# An antibody Fv against the phosphocarrier protein HPr

Our starting design is an antibody Fv that sits across the β-strands and nearby loops of HPr, the phosphocarrier protein of the Caldicellulosiruptor phosphotransferase system. Every structure and binding outcome here is computed rather than measured.

The target: MQSLHMKIENSQGISSRAAALLVQVASKFKSLILVEKDEKRANAKSIMGLMSLMVDYGDEITIITDGEDEKEALEAVLRLIQSDFSEQVADEITQQEIKKENNEENDKENNEDDNE

The starting design: VH: EVQLLESGGGLVQPGGSLRLSCAASGFTFSDYYMSWVRQAPGKGLEWVSSISGSGGSTYYADSVKGRFTISRDNSKNTLYLQMNSLRAEDTAVYYCARLYSEGTYHDPYLDVWGQGTTVTVSS VL: QAVLTQPASLSASPGASASLTCTLRSGVDVDFYAIYWYQQKPGSPPQYLLRYMSDSSKQQGSGVPSRFSGSKDASANAGILLISGLQSEDEADYYCMIPMSRRLVFGGGTKLTVL

Structure prediction before any mutation:
């Protein structure tokens, strides 16, 4: 389990657009991803959950990740937030995860052939 | 060897003041959040206050806000709790405890505790 | 309403198992919190035992025997400390704790008696 406490310096906080981008990135990871504000937690894979937190500029949040890819998930979420919810950064992260998945499938195929 | 040693407890009248100290050794003190936890006689644990490694962030239980001040001197590896306007309900053993910390990440459990120092607030 | 509720006492026989519950209040979902457990023997400070978030995310404190384990009962909104193969030295007070963004929250504690 990984957690990171941070202050939101995004001028719009977590807007509906920011929440949608966060869900896009978070959904590429197998880990549980939570955002906490004021002792209330929401699943980062849920737009409604994230919007219910009402995260504004200057708010302090904690990001919590738990699972086999928890470190990569935390880094990806942090990178998206620090880019001020850039669509280009969200797309780059998404493409990097798709590329990792394709490489893992190819490696599994080759290893199965070698083991035969 | 990681060690925490509290001192400064004693008997004080209601409305009085007392300053607790906690001497730390065996680790890089400034890397760690530190906490005070108290336990009234025959009662459970109550978190009192926490402070970041640099001292830049402080946190207080509602029951002590405005009366207690947590601080640290990283050059002396010492944590402090200044207690003002003491009340009978502040009577407790006060533990110094280290919060697990890893850079900007933390897993907020108290991995090392001191032996405690006793504060008695009575007329 | 207290955030964490623990029964005040529990008794069990040597060699048996004890199941200590830590119930979160309504609106605080146990599935979203790692539950931290501490043991305190008379005259001593508390000691960290373990944390449990899920079967894939748990941690045993240094030197803590494997007969201590954590779990959750989501239907009861509770964390559970299981102590199997009870020994007389397990007689102690047990506290659950959850970290929140600006505070640590302890349960009231359970006194375990081994008879």
């Amino acid at each position: 389990m990984q957690s990171l406490h941070m202050k939101i310096e995004n001028s719009q906080g977590i807007s509906s657009r920011a929440a949608a981008l966060l869900v896009q990135v978070a959904s590429k990871f197998k880990s549980l991803i939570l955002v906490e504000k004021d002792e209330k937690r929401a699943n980062a894979k849920s737009i409604m959950g994230l919007m219910s937190l009402m995260v504004d500029y200057g708010d302090e949040i904690t990001i919590i990740t738990d699972g086999e890819d928890e470190k990569e998930a935390l880094e990806a979420v942090l990178r998206l937030i620090q880019s001020d919810f850039s669509e280009q950064v969200a797309d780059e992260i998404t493409q990097q995860e798709i590329k990792k998945e394709n490489n893992e499938e190819n490696d599994k195929e080759n290893n199965e052939d070698d083991n035969e | 060897e990681v060690q925490l040693l509290e001192s400064g407890g004693g008997l004080v009248q209601p409305g009085g003041s007392l300053r607790l100290s906690c001497a730390a050794s065996g680790f890089t003190f400034s890397d760690y959040y530190m906490s005070w936890v108290r336990q009234a006689p025959g009662k459970g644990l109550e978190w009192v206050s926490s402070i970041s490694g640099s001292g830049g962030s402080t946190y207080y239980a509602d029951s002590v806000k405005g009366r207690f001040t947590i601080s640290r001197d990283n050059s002396k590896n010492t944590l402090y709790l200044q207690m003002n306007s003491l009340r009978a309900e502040d009577t407790a053993v006060y533990y110094c405890a280290r919060l697990y910390s890893e850079g900007t990440y933390h897993d907020p459990y108290l991995d090392v505790w001191g032996q405690g120092t006793t504060v008695t607030v009575s007329s | 309403q207290a955030v964490l509720t623990q029964p005040a006492s529990l008794s069990a026989s040597p060699g048996a198992s004890a199941s200590l519950t830590c119930t979160l209040r309504s609106g605080v979902d146990v599935d979203f919190y790692a539950i931290y457990w501490y043991q305190q023997k008379p005259g001593s400070p508390p000691q960290y035992l373990l944390r449990y978030m899920s079967d894939s995310s748990k941690q045993q404190g240094s030197g803590v025997p494997s007969r201590f384990s954590g779990s959750k009962d989501a239907s009861a909104n509770a964390g559970i400390l299981l102590i199997s193969g009870l020994q007389s030295e397990d007689e102690a007070d047990y506290y659950c704790m959850i970290p929140m963004s600006r505070r640590l929250v302890f349960g009231g504690g359970t006194k375990l008696t081994v008879l």

H: and L: mark the antibody's heavy and light chains, and residues without a prefix belong to the target. Numbering is sequential along each chain.

In CDR-H3, H:Tyr105 rests on Leu4 and Leu74, while H:His106 makes a backbone hydrogen bond with Ser3. CDR-L1 lies over Met1, Leu34 and Arg41, CDR-L2 reaches Asp66, and CDR-L3 meets Glu36 and Glu39. We make each mutant from the best design so far, the reference, and judge it against that design.

## CDR-L1 and Arg41

We begin with two swaps, L:Asp31Tyr and L:Tyr33Glu, whose predicted effect is a reduction in binding. In the reference, L:Asp31 has no steady contact, while L:Tyr33 lies against Arg41 and hydrogen-bonds to the backbone of Glu39. The mutant cannot be placed on the target with confidence. Trading a ring for a carboxylate near acidic Glu39 is a plausible cause, but we cannot separate the swaps. We keep neither.

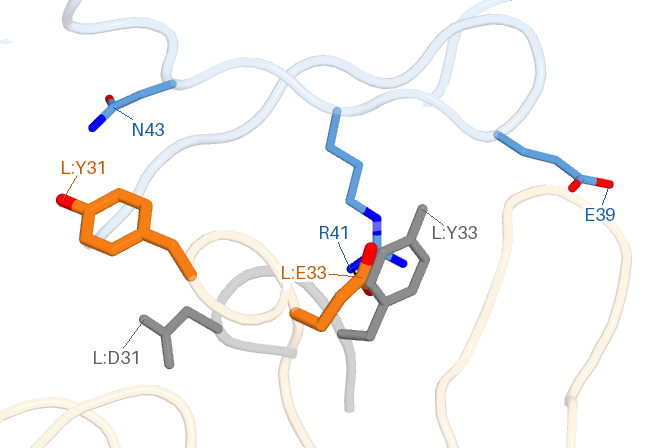
L:Tyr33Glu and L:Asp31Tyr near Glu39, Arg41 and Asn43, with old side chains gray, new ones orange and target residues blue. Only one of the repeated predictions is pictured each time, with dashes for its possible hydrogen bonds; some don't hold up in repeat predictions, and the text doesn't count them.

The mutant with L:Phe32Tyr and L:Pro99Gln is modelled as an improved binder. L:Tyr32 does what the phenylalanine does, covering Leu34 and Arg41 and making a backbone hydrogen bond with the arginine. In CDR-L3, L:Pro99 only grazes Arg41, whereas L:Gln99 forms a backbone hydrogen bond with it. Elsewhere, L:Met53 settles against Asp66, and L:Tyr33 loses its bond to Glu39. The added bond to Arg41 may explain the gain, though the credit belongs to the pair. This becomes the reference.

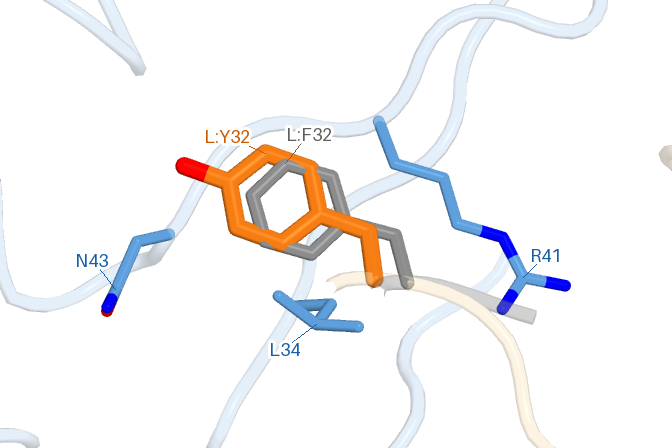
L:Phe32Tyr beside Leu34, Arg41 and Asn43.

## Around Asp66, His5 and Lys71

With L:Ser57Trp in CDR-L2, predicted binding is far worse. The serine hydrogen-bonds to Asp66, and with tryptophan no reliable pose emerges. A bulky indole probably cannot fit where a small hydroxyl meets the carboxylate. The serine stays.

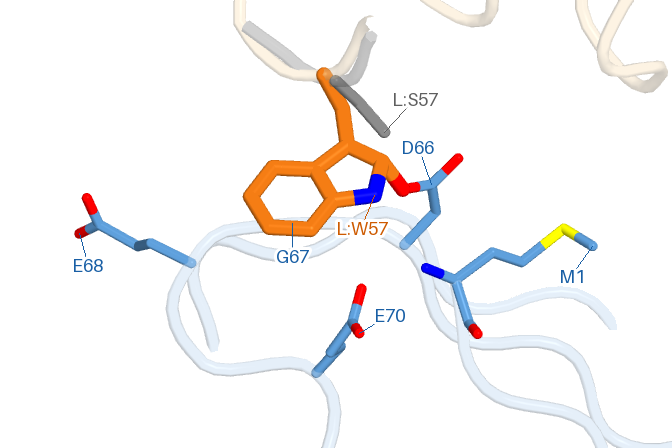
L:Ser57Trp with Met1, Asp66, Gly67, Glu68 and Glu70.

In the CDR-L3 mutant L:Arg102Asp, the computed interaction is greatly weakened. The arginine lies along His5, while the mutant has no dependable placement. Aspartate may be too short for that contact, and it brings negative charge near Glu60. We retain the arginine.

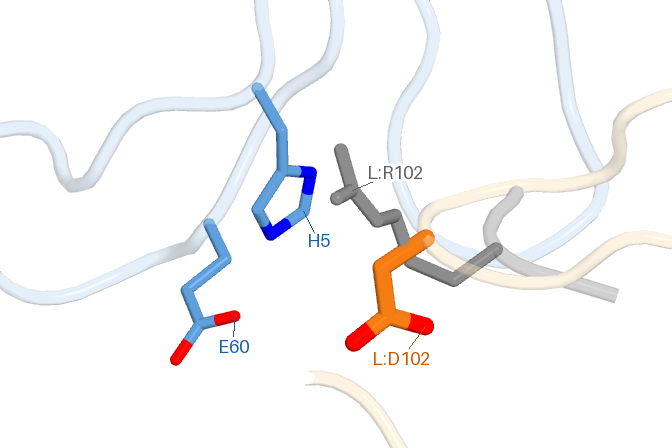
L:Arg102Asp near His5 and Glu60.

Pairing H:Glu102Tyr with L:Tyr33Asp brings a large reduction in predicted binding. These swaps remove the carboxylate of H:Glu102, which forms a salt bridge with Lys71, and the ring of L:Tyr33, which rests on Arg41. Either loss could matter, and the mutant's pose is too uncertain to tell us more. The reference stands.

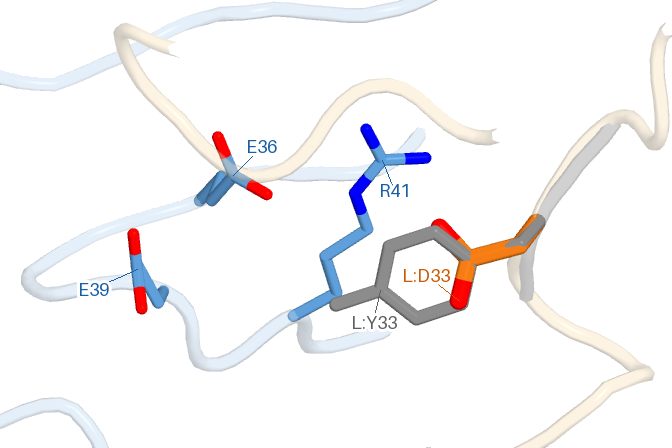
L:Tyr33Asp laid onto the earlier design's pose, with Glu36, Glu39 and Arg41.

The L:Ser57Asn mutant is modelled as a severely compromised binder. Asparagine could in principle replace serine's hydrogen bond to Asp66, yet no convincing complex forms. Since both a modest amide and a large ring fare badly, this site seems to need serine's small size and geometry, and we keep it.

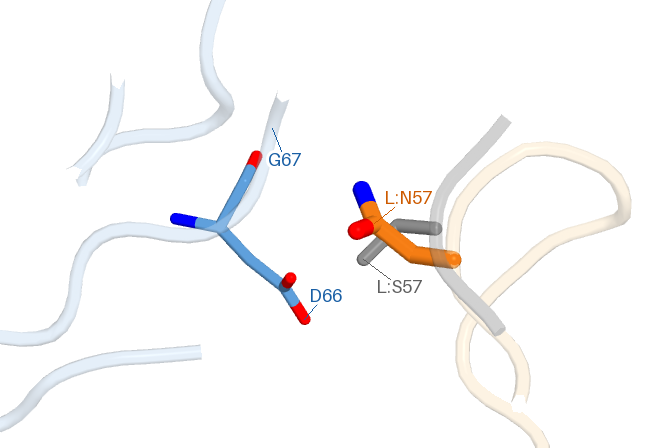
L:Ser57Asn beside Asp66 and Gly67.

## The N-terminal strand and its neighbors

With H:His106Ser in CDR-H3, predicted binding is better. Both residues make the same backbone hydrogen bond with Ser3, so the local contact does not explain the gain. The differences appear in the light chain, where L:Arg25 gains a salt bridge with Glu39, and L:Ser101 touches Asp38 and bonds to its backbone. Perhaps the smaller side chain lets the Fv settle differently. We carry this swap forward.

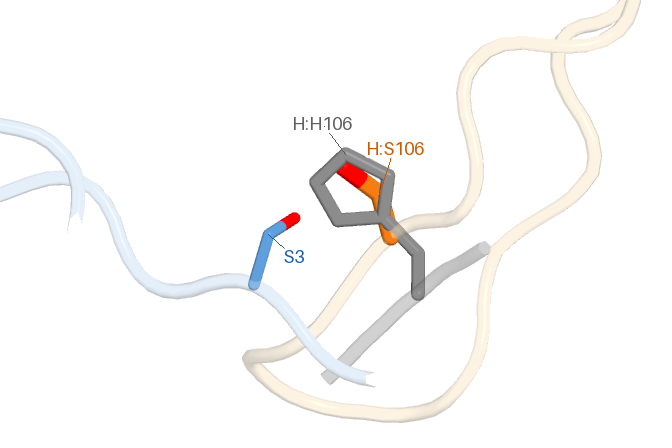
H:His106Ser next to Ser3.

In the CDR-L2 mutant L:Met53His, the computed interaction is weakened. Methionine only brushes Leu32 and Asp66 in this reference. Histidine sits more fully on Leu32, and L:Arg102 gains a salt bridge with Glu60. Those contacts do not account for the decline, so notice that a fuller-looking interface can still fare worse. The methionine stays.

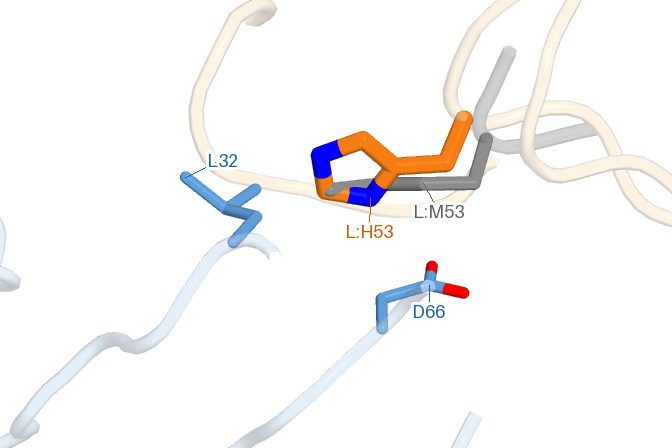
L:Met53His with Leu32 and Asp66.

The predicted effect of H:Asp107Pro, in CDR-H3, is about neutral. Aspartate hardly reaches Met1, whereas the proline ring rests against it. H:Tyr105 gains a backbone-to-backbone hydrogen bond with Ser3, L:Ser57 bonds to the backbone of Met1, and L:Arg102 bonds to His5. However, H:Ser106 loses its bond to Ser3, and L:Arg25 its salt bridge with Glu39. Gains and losses may cancel, and the reference is unchanged.

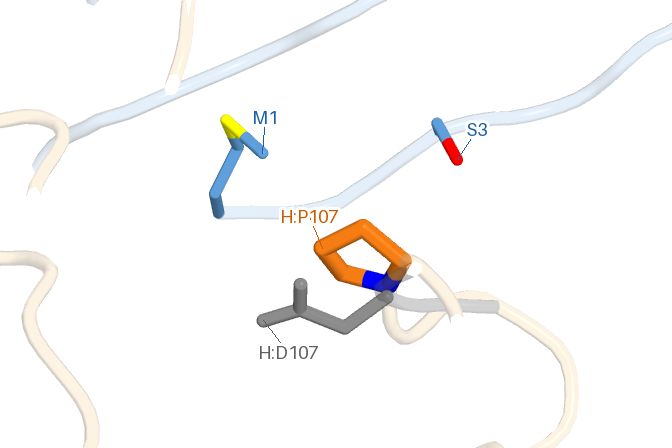
H:Asp107Pro near Met1 and Ser3.

The L:Arg102Glu mutant is predicted to be a much poorer binder. The arginine that lies on His5 is gone, and the Fv finds no trustworthy pose. Glutamate's extra length over aspartate offers no rescue, which suggests that negative charge, or the loss of arginine's own contact, is the problem. We discard the swap.

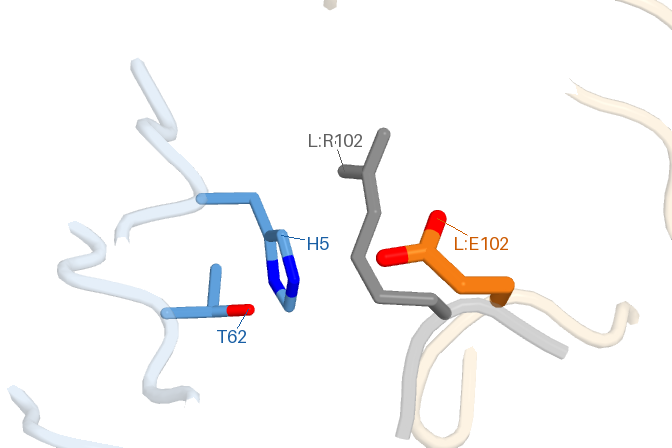
L:Arg102Glu near His5 and Thr62.

With H:Thr104Pro and H:Asp107Pro together, predicted binding is better. H:Thr104 skims Leu4, and its replacement skims Ser3. H:Pro107 again rests on Met1, with the same gains and losses elsewhere as before, and L:Ser101 also loses its bond to Asp38. Because H:Asp107Pro alone is neutral against this same reference, H:Thr104Pro appears to make the difference, by itself or with its partner. Proline restricts the backbone, so the pair may hold CDR-H3 in a shape that suits the target's strand. Both swaps enter the reference.

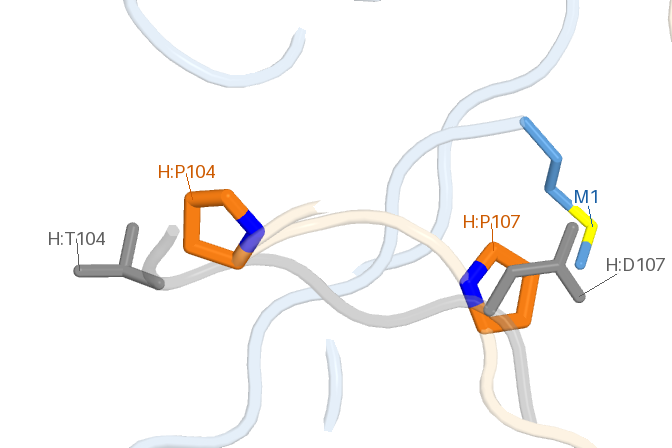
H:Asp107Pro and H:Thr104Pro with Met1.

In the mutant carrying H:Gly53Val and H:Pro104Tyr, the computed interaction is weakened. Neither glycine nor valine at that CDR-H2 position makes steady contact, and H:Tyr104 merely exchanges proline's glancing touch on Ser3 for one on Leu4. The contacts explain little, though losing either a glycine or a proline could alter loop shape. We keep neither swap.

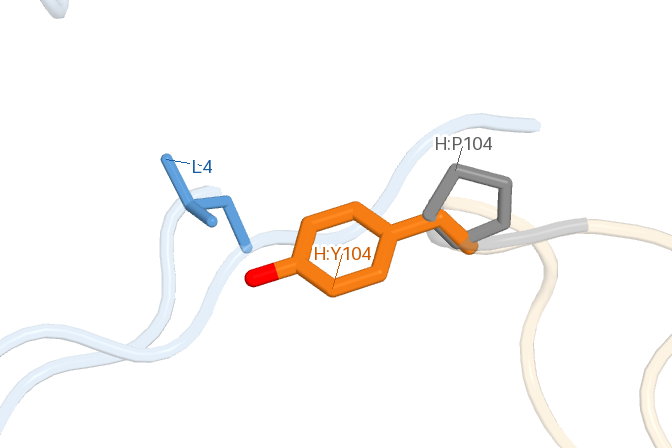
H:Pro104Tyr beside Leu4.

## Around Glu39 and Arg41

L:Tyr33Asp on its own brings a large reduction in predicted binding. The tyrosine lies against Arg41, and with aspartate the complex cannot be modelled confidently. You might expect an acid to welcome an arginine, but it gives up the ring's broad surface, and Glu36 and Glu39 are nearby. The tyrosine stays.

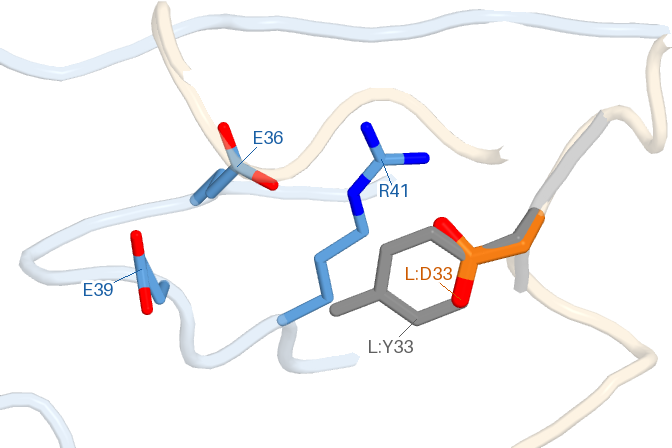
L:Tyr33Asp superimposed on the earlier design's pose, with Glu36, Glu39 and Arg41.

The CDR-L3 mutant with L:Met100Val and L:Arg103Ile is modelled as a severely compromised binder. Valine preserves methionine's contact with Glu39. Isoleucine, however, makes no steady contact, whereas L:Arg103 both lies against Glu39 and forms a salt bridge with it. L:Arg102 also loses its hydrogen bond to His5. The missing salt bridge is the likeliest cause, although neither swap is tested alone. The reference stands.

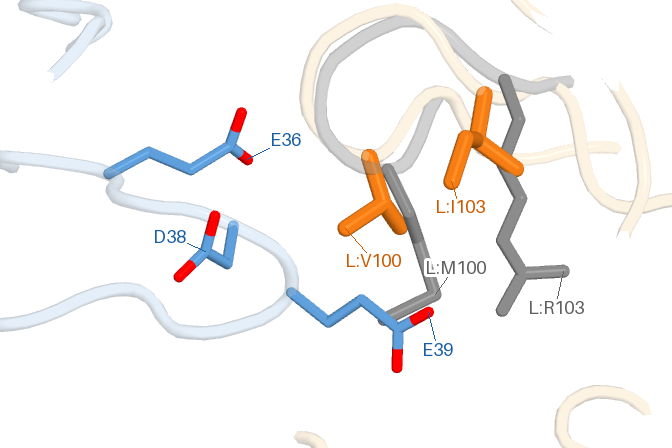
L:Met100Val and L:Arg103Ile with Glu36, Asp38 and Glu39.

With L:Tyr33Asn, predicted binding is far worse. Asparagine hydrogen-bonds to Arg41 in place of tyrosine's packing. Since it is uncharged, repulsion cannot explain every result at this position. What glutamate, aspartate and asparagine all lack is the aromatic ring, so that is probably what matters. We retain the tyrosine.

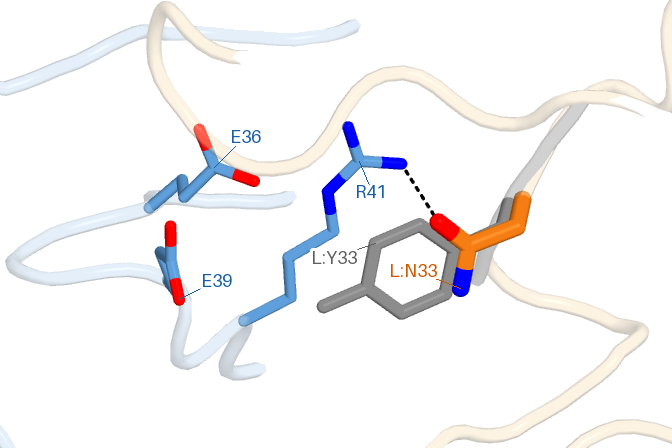
L:Tyr33Asn near Glu36, Glu39 and Arg41.

## The whole interface

The best design carries L:Phe32Tyr, L:Pro99Gln, H:His106Ser, H:Thr104Pro and H:Asp107Pro. It is predicted to bind far better than the start, with moderate confidence in the modelled interface.

The final design: VH: EVQLLESGGGLVQPGGSLRLSCAASGFTFSDYYMSWVRQAPGKGLEWVSSISGSGGSTYYADSVKGRFTISRDNSKNTLYLQMNSLRAEDTAVYYCARLYSEGPYSPPYLDVWGQGTTVTVSS VL: QAVLTQPASLSASPGASASLTCTLRSGVDVDYYAIYWYQQKPGSPPQYLLRYMSDSSKQQGSGVPSRFSGSKDASANAGILLISGLQSEDEADYYCMIQMSRRLVFGGGTKLTVL

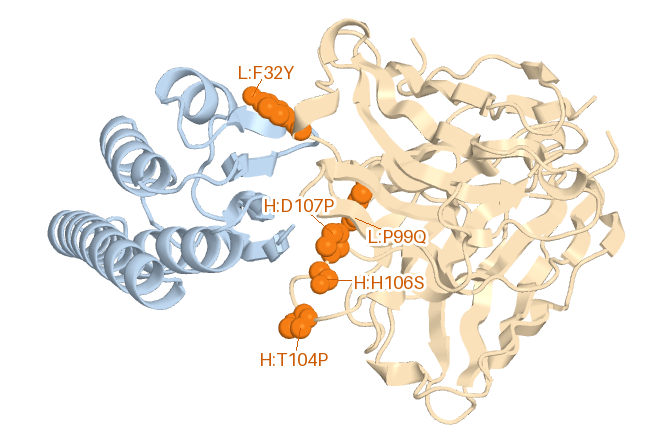
The final complex, with the target pale blue, the binder pale orange and side chains that differ from the start as orange spheres.

So what does this target want? At Arg41, the predictions favor aromatic cover from L:Tyr32 and L:Tyr33, accompanied by backbone hydrogen bonds involving L:Tyr32 and L:Gln99. They favor long, basic side chains in CDR-L3, with L:Arg102 on His5 and L:Arg103 paired with Glu39. At Asp66, they favor the small hydroxyl of L:Ser57, with flexible L:Met53 alongside. Along the N-terminal strand, they favor a CDR-H3 with small H:Ser106 and two prolines, in which H:Pro107 rests on Met1 while H:Tyr105 covers Leu4 and Leu74 and pairs with the backbone of Ser3.

They disfavor acids in place of L:Arg102, larger residues at L:Ser57 and, probably, loss of the L:Arg103 salt bridge. They also disfavor trading the ring of L:Tyr33 for a smaller polar side chain, even one that makes a hydrogen bond.